# Replacements in a minibinder against a Flavobacteriales glutaredoxin family protein

The starting design was an 88-residue helical minibinder that laid its third and fourth helices across the strands of its target, a glutaredoxin family protein from Flavobacteriales.

Target sequence: MKPLIEKLLLEDATIHKVKYDKEWFYNLDDIAFYLKEDLSEVDFIHLPMLIFDEEEIVKCSTFEEIQRGRKEAK

Starting binder sequence: SSVEDELERLLERGEYARALEIAAEELEEVIERARTPRRRLEYEFAREVAERHAEELEGEPSDAELRRIARIIEVYIEILREARRELQ

Computed backbone of the complex, before any changes:
């Protein structure tokens, strides 16, 4: 499993993200592309995000949920 | 005859403003019944976006804007179907 560091996700502009209630939510498709992994077991919710200056509603997860789902997929 | 089936029909007919209005009303109902804070957050933001885009449709939206709104309505249908399964 590729090690994942949240600071690097926050610094990567290609990974769309939004902060709600002091928690970061990451666009799950962007994380899957970054990791080259199937994230179908990761829990998500739908949240609005600006993607190329357009508002979309996308599947999002926190760092903790992403790591938990990655471990369970093994 | 579900709300989600009605939304699908409105989406197929291009009646986006009505679909957004109905979605916002239904989302208000599921917010009150949300089982977790994360589900409540999801429903609350979905409702806010639906209301905002319903207001935008009162202008003269471009074809690209209409396609984007159509994609958003598809997400509302998915959210509401998931909510109905959880809240039954």
């Amino acid at each position: 499993m590729k090690p994942l560091i949240e600071k690097l996700l926050l610094e990567d502009a290609t990974i769309h993200k939004v902060k709600y209630d002091k928690e970061w939510f990451y666009n799950l498709d962007d994380i899957a592309f970054y990791l080259k992994e199937d994230l179908s077991e990761v829990d998500f919710i739908h949240l609005p995000m600006l993607i190329f200056d357009e508002e979309e509603i996308v599947k999002c997860s926190t760092f903790e949920e992403i790591q938990r789902g990655r471990k369970e997929a093994k | 005859s579900s709300v989600e089936d009605e939304l699908e029909r409105l989406l197929e007919r291009g009646e986006y403003a009505r679909a957004l209005e109905i979605a916002a009303e239904e989302l208000e109902e599921v917010i009150e019944r949300a089982r977790t804070p994360r589900r409540r957050l999801e429903y609350e933001f979905a409702r806010e976006v639906a209301e905002r885009h319903a207001e935008e449709l009162e202008g003269e939206p471009s074809d690209a804007e209409l396609r984007r709104i159509a994609r958003i309505i598809e997400v509302y249908i998915e959210i509401l179907r998931e909510a109905r399964r959880e809240l039954q």

Every structure described here was a computer model, and every outcome a prediction drawn from such models, with nothing measured.

On binder helix 3, Leu41, Phe45 and Val49 covered a largely nonpolar patch formed by target Tyr20, Leu47, Pro48 and Ile57, while the binder's Glu42 hydrogen-bonded to target His46. From helix 4, Ile72, Val75, Tyr76, Glu78 and Ile79 gathered around the target's Ile57 and His46. Binder arginines formed salt bridges with target glutamates: Arg38 with Glu23 and Glu65, Arg52 with Glu55, Arg68 with Glu54, and Arg71 with Glu56.

Each mutant was built on, and compared with, the best design so far, called the template. All replacements were in the binder.

## p.Glu42His and p.His53Arg

Together, p.Glu42His and p.His53Arg greatly reduced predicted binding. In the template, binder Glu42 lay against target Ile45 and hydrogen-bonded to both the backbone and side chain of target His46, while binder His53 rested on target Glu55. The mutant could not be placed reliably on the target, so its contacts were unknown. Losing a carboxylate able to accept those hydrogen bonds was a plausible cause, although the replacements were not tested separately. The starting design remained the template.

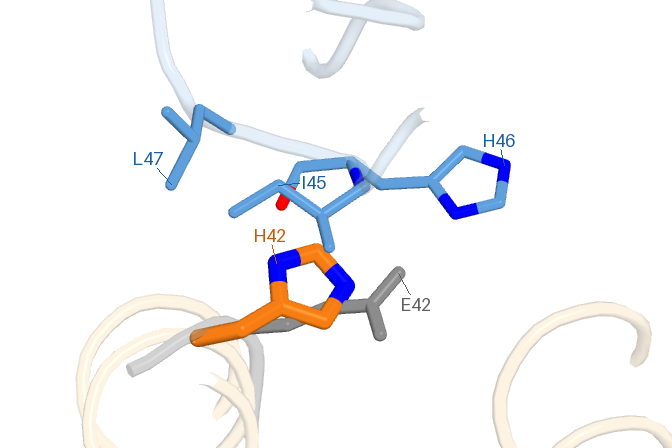
The p.Glu42His replacement, overlaid on the template's pose near target Ile45, His46 and Leu47, with the old side chain gray, the new one orange and target residues blue. The close-ups each come from a single predicted structure, whose polar contacts are dashed; a bond that most other predictions lack is treated as absent in the text.

## p.Leu41Arg and p.Val49Tyr

The mutant carrying p.Leu41Arg and p.Val49Tyr was predicted to bind far worse and was set aside. Binder Leu41 had touched target Tyr20 and Leu47, and binder Val49 had fitted against target Pro48, Glu55 and Ile57. No dependable arrangement of the new complex emerged. Putting a charge on a nonpolar patch could have been costly, as could crowding an aromatic ring into a valine's space.

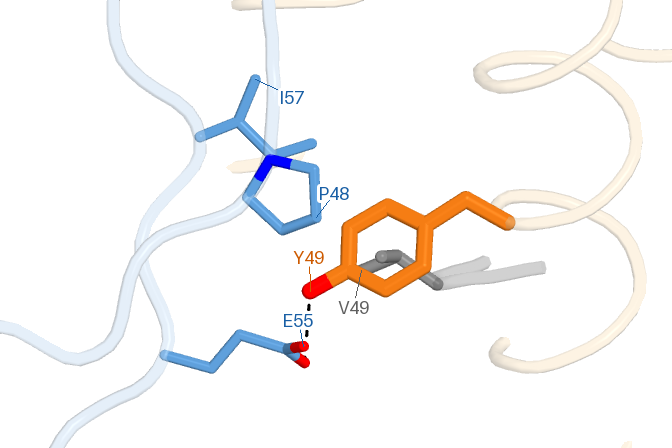
The p.Val49Tyr replacement beside target Pro48, Glu55 and Ile57.

## p.Val75Ala

With p.Val75Ala, predicted affinity rose. The valine on helix 4 had contacted target His46 and Ile57, whereas alanine reached only Ile57. Elsewhere, binder Glu78 gained a hydrogen bond to target His46, and binder Arg68 settled against target Glu54. Alanine favors a helix more than β-branched valine does, and its smaller size may have let the neighbors seat more comfortably. This mutant became the template.

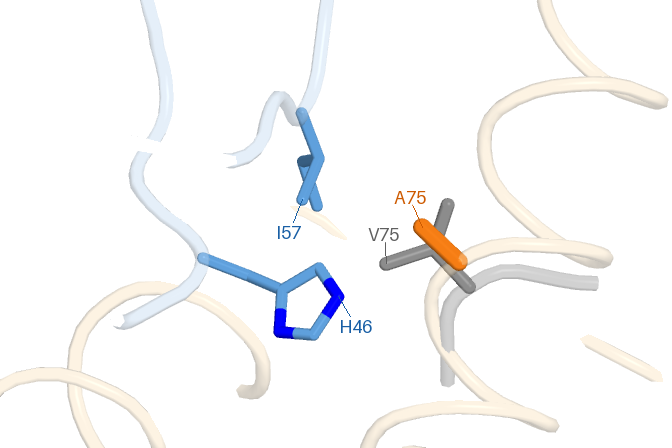
The p.Val75Ala replacement with target His46 and Ile57.

## p.Glu42Met and p.Glu78Asn

Combining p.Glu42Met with p.Glu78Asn was predicted to be strongly deleterious. Both binder glutamates had hydrogen-bonded to target His46, and Glu78 had also formed a salt bridge with target Lys59. The mutant's position on the target was uncertain. Methionine cannot reproduce a carboxylate's hydrogen bonding and asparagine has no charge, so the polar network around His46 may have come apart. Neither replacement was kept.

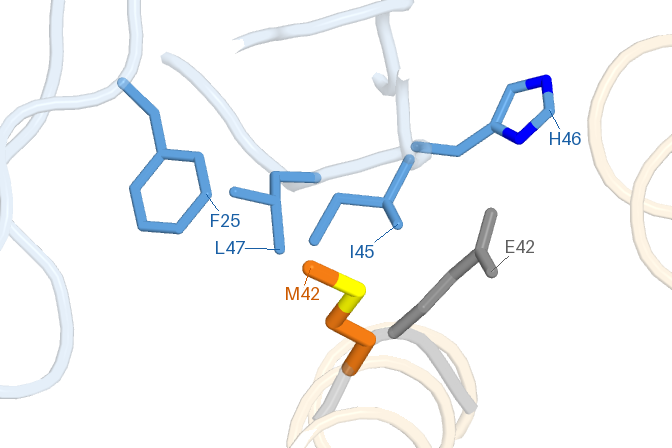
The p.Glu42Met replacement, superimposed on the template's pose, with target Phe25, Ile45, His46 and Leu47.

## p.Glu42Tyr

On its own, p.Glu42Tyr made predicted affinity fall steeply, and it was discarded. Modeling gave no trustworthy placement, but this time the loss could be assigned to binder position 42. The bulky, neutral ring probably could not match the way glutamate fitted against target Ile45 while bonding to the backbone and side chain of target His46.

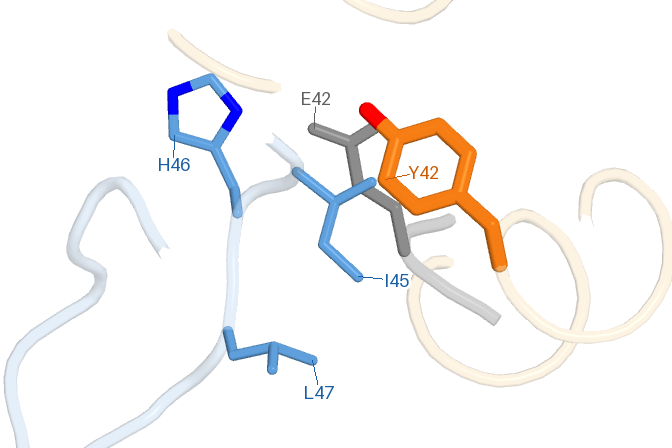
The p.Glu42Tyr replacement near target Ile45, His46 and Leu47.

## p.Glu42Gln and p.Glu78Thr

The pair p.Glu42Gln and p.Glu78Thr reduced predicted binding, so the template stood. Binder Gln42 still lay against target Ile45 and His46 and kept the backbone hydrogen bond, but lost the bond to the histidine side chain. Binder Thr78 only grazed that histidine and made no salt bridge to target Lys59. A new hydrogen bond from binder Glu82 to target His46 evidently did not make up the difference. Glutamine's resemblance to glutamate may explain why this loss was milder than the others involving position 42, although the second replacement blurred the comparison.

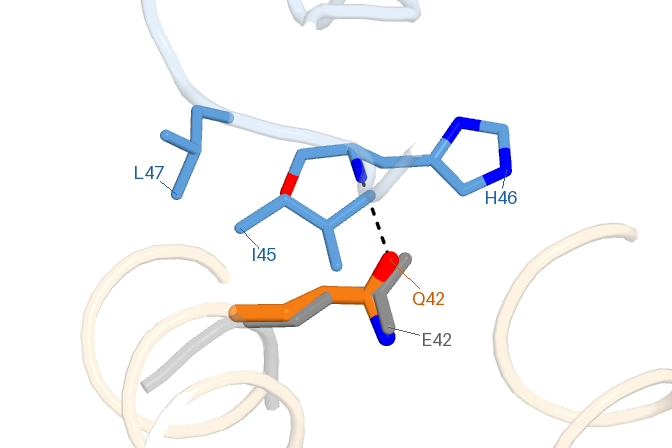
The p.Glu42Gln replacement alongside target Ile45, His46 and Leu47.

## p.Glu78Asp

After p.Glu78Asp, predicted binding was essentially unchanged. Aspartate kept the charge but, being one methylene shorter, scarcely reached target His46 and gave up both the hydrogen bond to it and the salt bridge to target Lys59. Those contacts therefore seemed to contribute little, which pointed toward binder position 42 as the larger problem in the earlier pairs. The template retained Glu78.

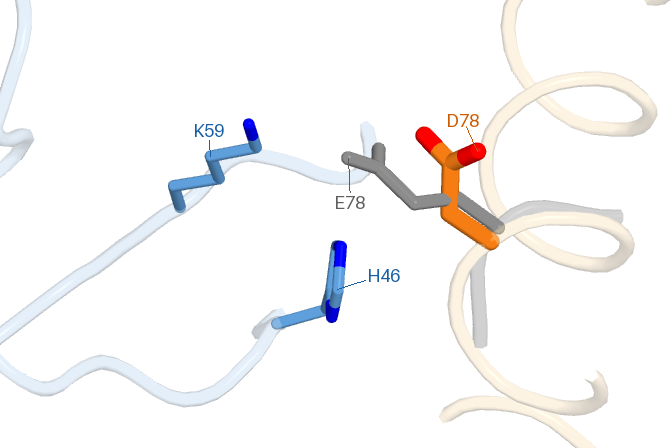
The p.Glu78Asp replacement with target His46 and Lys59.

## p.Arg39Glu and p.Glu78Ser

When p.Arg39Glu accompanied p.Glu78Ser, predicted affinity fell sharply, and neither was carried forward. Binder Arg39 had only brushed target Phe44 and Ile45, and the mutant had no reliable binding orientation, so direct contacts explained little. Serine was probably too short to preserve binder Glu78's interactions, but aspartate had lost them without evident cost. Reversing a positive charge near an acidic target surface was another possible cause, though this pair could not establish it.

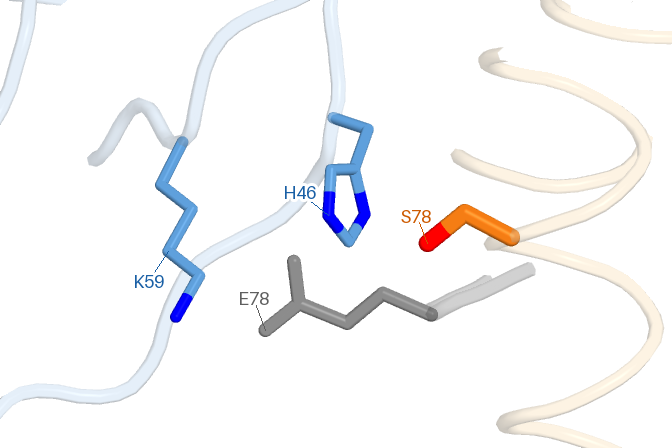
The p.Glu78Ser replacement near target His46 and Lys59.

## p.Arg68His and p.Ile72Val

A mutant with p.Arg68His and p.Ile72Val was predicted to bind much worse and was dropped. Binder His68 kept the hydrogen bond to the backbone of target Glu55 and added one to target Glu56, but lacked arginine's salt bridge to target Glu54. Binder Val72, like the isoleucine before it, made only glancing contact with target Glu55 and Ile57. On helix 3, Val49 and His53 lost their packing against target Glu55. The replacements may together have shifted how the helices sat, but the local changes did not clearly account for so large a loss.

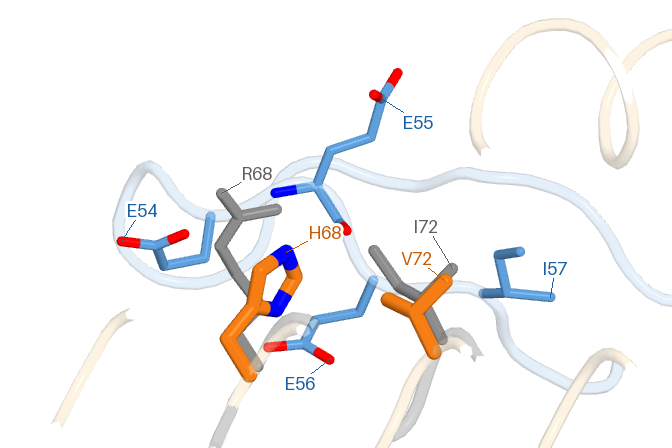
The p.Arg68His and p.Ile72Val replacements along target Glu54, Glu55, Glu56 and Ile57.

## p.Arg39Gly

The single replacement p.Arg39Gly was predicted to be deleterious. The arginine's light touch on target Phe44 and Ile45 disappeared, and neighboring binder Arg38 lost its salt bridge to target Glu23 and its contact with target Phe25. Glycine tends to loosen helices, so position 39 may have mattered mainly by helping hold its neighbor in place. Arg39 stayed in the template.

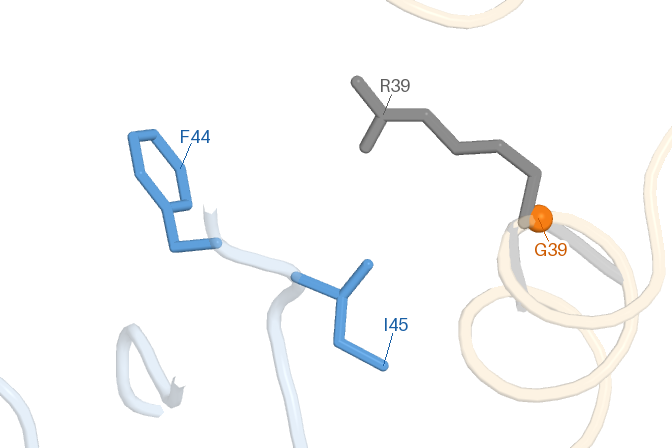
The p.Arg39Gly replacement beside target Phe44 and Ile45.

## p.Arg38Tyr and p.Arg71Tyr

With p.Arg38Tyr and p.Arg71Tyr, predicted binding was reduced. Binder Tyr38 still lay against target Phe25 and Ile45, but offered a hydrogen bond and packing at target Glu23 in place of salt bridges to Glu23 and Glu65. Binder Tyr71 found no lasting partner, whereas arginine had paired with target Glu56. Although binder Leu41 gained contact with target Phe25, binder Arg68 lost its hold on target Glu56 and the Glu55 backbone. Removing positive charges probably made the binder a poorer match for this acidic surface, and the template kept both arginines.

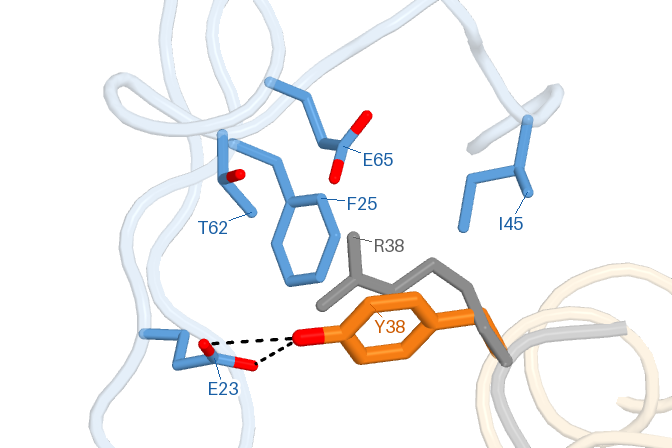
The p.Arg38Tyr replacement among target Glu23, Phe25, Ile45, Thr62 and Glu65.

## p.Glu32Arg and p.Phe45Val

Introducing p.Glu32Arg and p.Phe45Val improved predicted binding, and both entered the template. Binder Val45 preserved the phenylalanine's contacts with target Tyr20 and Pro48. Binder Leu41 now also reached target Phe25, while binder Glu78 lost its salt bridge to target Lys59. Position 32, on helix 2, had no persistent target contact in either form. A smaller residue at 45 may have eased the fit, and the charge reversal at 32 may have helped at long range, but their contributions could not be separated.

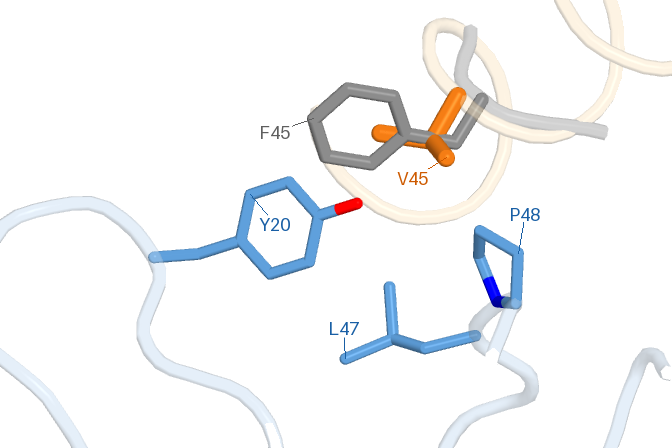
The p.Phe45Val replacement with target Tyr20, Leu47 and Pro48.

## p.Ser2Thr and p.Tyr76Met

The combination of p.Ser2Thr and p.Tyr76Met was predicted to be beneficial and became the new template. Binder Met76 took over the tyrosine's contact with target Ile57, although binder Ile72 lost its own packing there. Binder His53 gained a hydrogen bond to target Glu55, and binder Glu78 recovered its packing on target His46 and its salt bridge to Lys59. Flexible methionine may have adapted better to the branched Ile57 than a rigid ring did. Binder position 2, in a loop, made no sustained target contact before or after, but an indirect contribution could not be excluded.

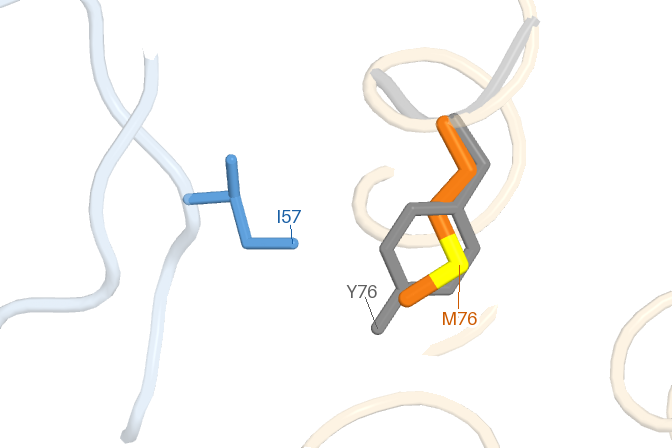
The p.Tyr76Met replacement next to target Ile57.

## p.Glu26Arg and p.Ala54Leu

Taken together, p.Glu26Arg and p.Ala54Leu were predicted to be about neutral and were not adopted. Neither binder position, on helices 2 and 3 respectively, engaged the target with its old or new side chain. The hydrogen bond from binder His53 to target Glu55 vanished, suggesting that it was dispensable.

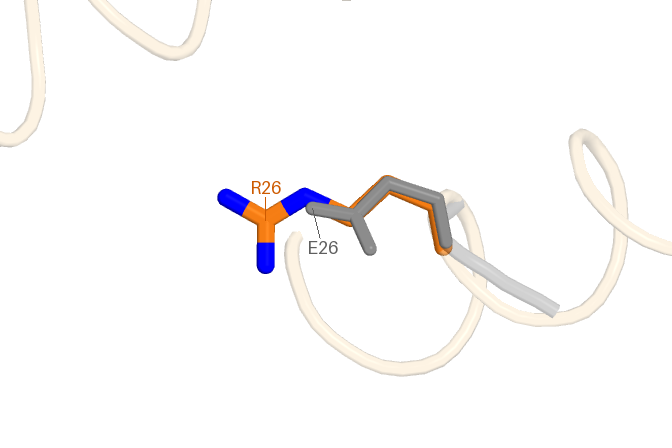
The p.Glu26Arg replacement, with no target residue near enough to show.

## p.Leu41Met and p.Arg68His

Pairing p.Leu41Met with p.Arg68His left predicted affinity roughly level, and the template was retained. Binder Met41 covered target Tyr20, Phe25 and Leu47, as leucine had. Binder His68 kept the bond to the target Glu55 backbone but lost the salt bridge to target Glu54, which binder Arg71 picked up. Binder Val45 gained contact with target Leu47, and binder Ile72 replaced Met76 against target Ile57. Because His68 was tolerated here, the earlier large loss may have depended on Val72 or on the different surrounding sequence.

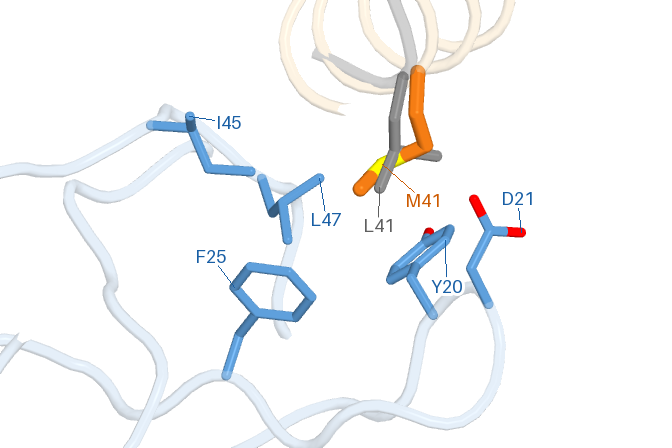
The p.Leu41Met replacement among target Tyr20, Asp21, Phe25, Ile45 and Leu47.

## p.Val49Ala and p.Arg68Gln

For p.Val49Ala with p.Arg68Gln, predicted binding was about unchanged. Binder Ala49 gave up valine's packing on target Pro48 and Ile57, merely skimming Glu55 and Ile57. Binder Gln68 retained only the hydrogen bond to the target Glu55 backbone. New contacts may have compensated, since binder Arg71 paired with target Glu54 and binder Ile72 leaned on target Glu56 and Ile57. The template stayed as it was.

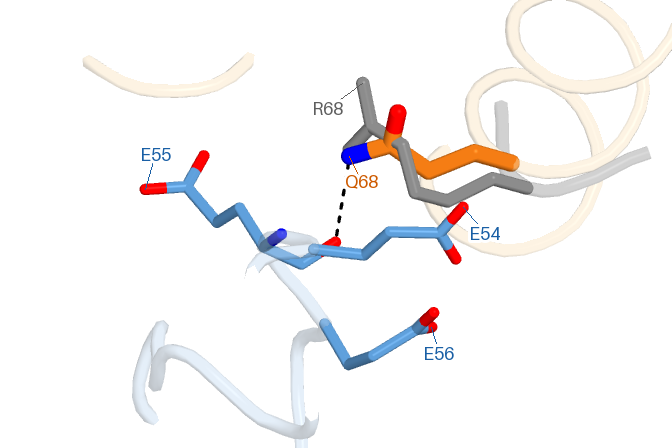
The p.Arg68Gln replacement beside target Glu54, Glu55 and Glu56.

## p.Glu58Arg

The p.Glu58Arg replacement was predicted to be essentially neutral and was not kept. Neither side chain at this helix 3 position made lasting contact with the target. As in the mutant containing Arg26, extra positive charge away from the interface brought no evident gain.

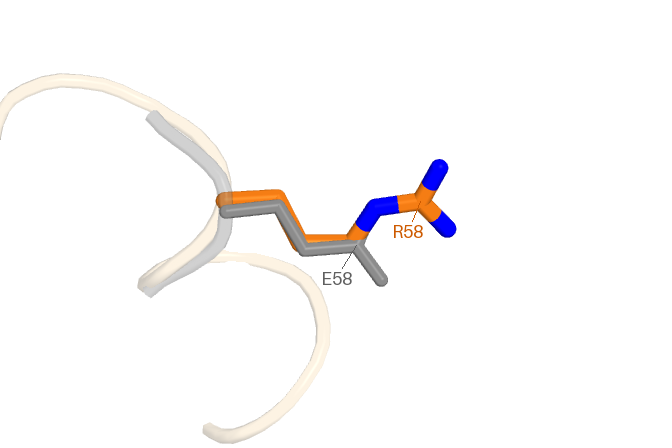
The p.Glu58Arg replacement, with no target residue close enough to appear.

## The resulting design

The best design overall carried p.Ser2Thr, p.Glu32Arg, p.Phe45Val, p.Val75Ala and p.Tyr76Met. It was predicted to bind far better than the starting design, and its interface was modeled with confidence.

Final binder sequence: STVEDELERLLERGEYARALEIAAEELEEVIRRARTPRRRLEYEVAREVAERHAEELEGEPSDAELRRIARIIEAMIEILREARRELQ

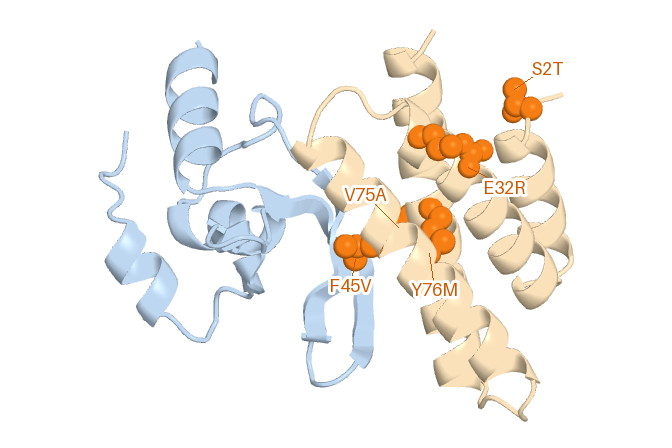
The whole final complex, with the target pale blue, the binder pale orange and side chains that differ from the start as orange spheres.

## What the predictions favored for this target

The clearest preference was for glutamate at binder position 42, bonded to the backbone and side chain of target His46. Every mutant that replaced it was predicted to bind worse.

Over target Tyr20, Phe25, Leu47, Pro48 and Ile57, the predictions favored nonpolar binder side chains of modest bulk: leucine or methionine at 41, valine at 45, valine or alanine at 49, isoleucine at 72, alanine at 75 and methionine at 76. Binder Ile79, never varied, rested on target His46. Among the gains, only that from Ala75 was isolated.

Around this patch, the favored design met target glutamates with binder arginines at 38, 52, 68 and 71, and kept Arg39 beside them. Position 68 could accept histidine or glutamine in some combinations, and shortening binder Glu78 to aspartate made little difference.

The predictions argued against glycine at binder position 39. They also disfavored pairs of replacements that made 39 acidic while shrinking 78, put charge at 41 and bulk at 49, removed the arginines at both 38 and 71, or combined His68 with Val72.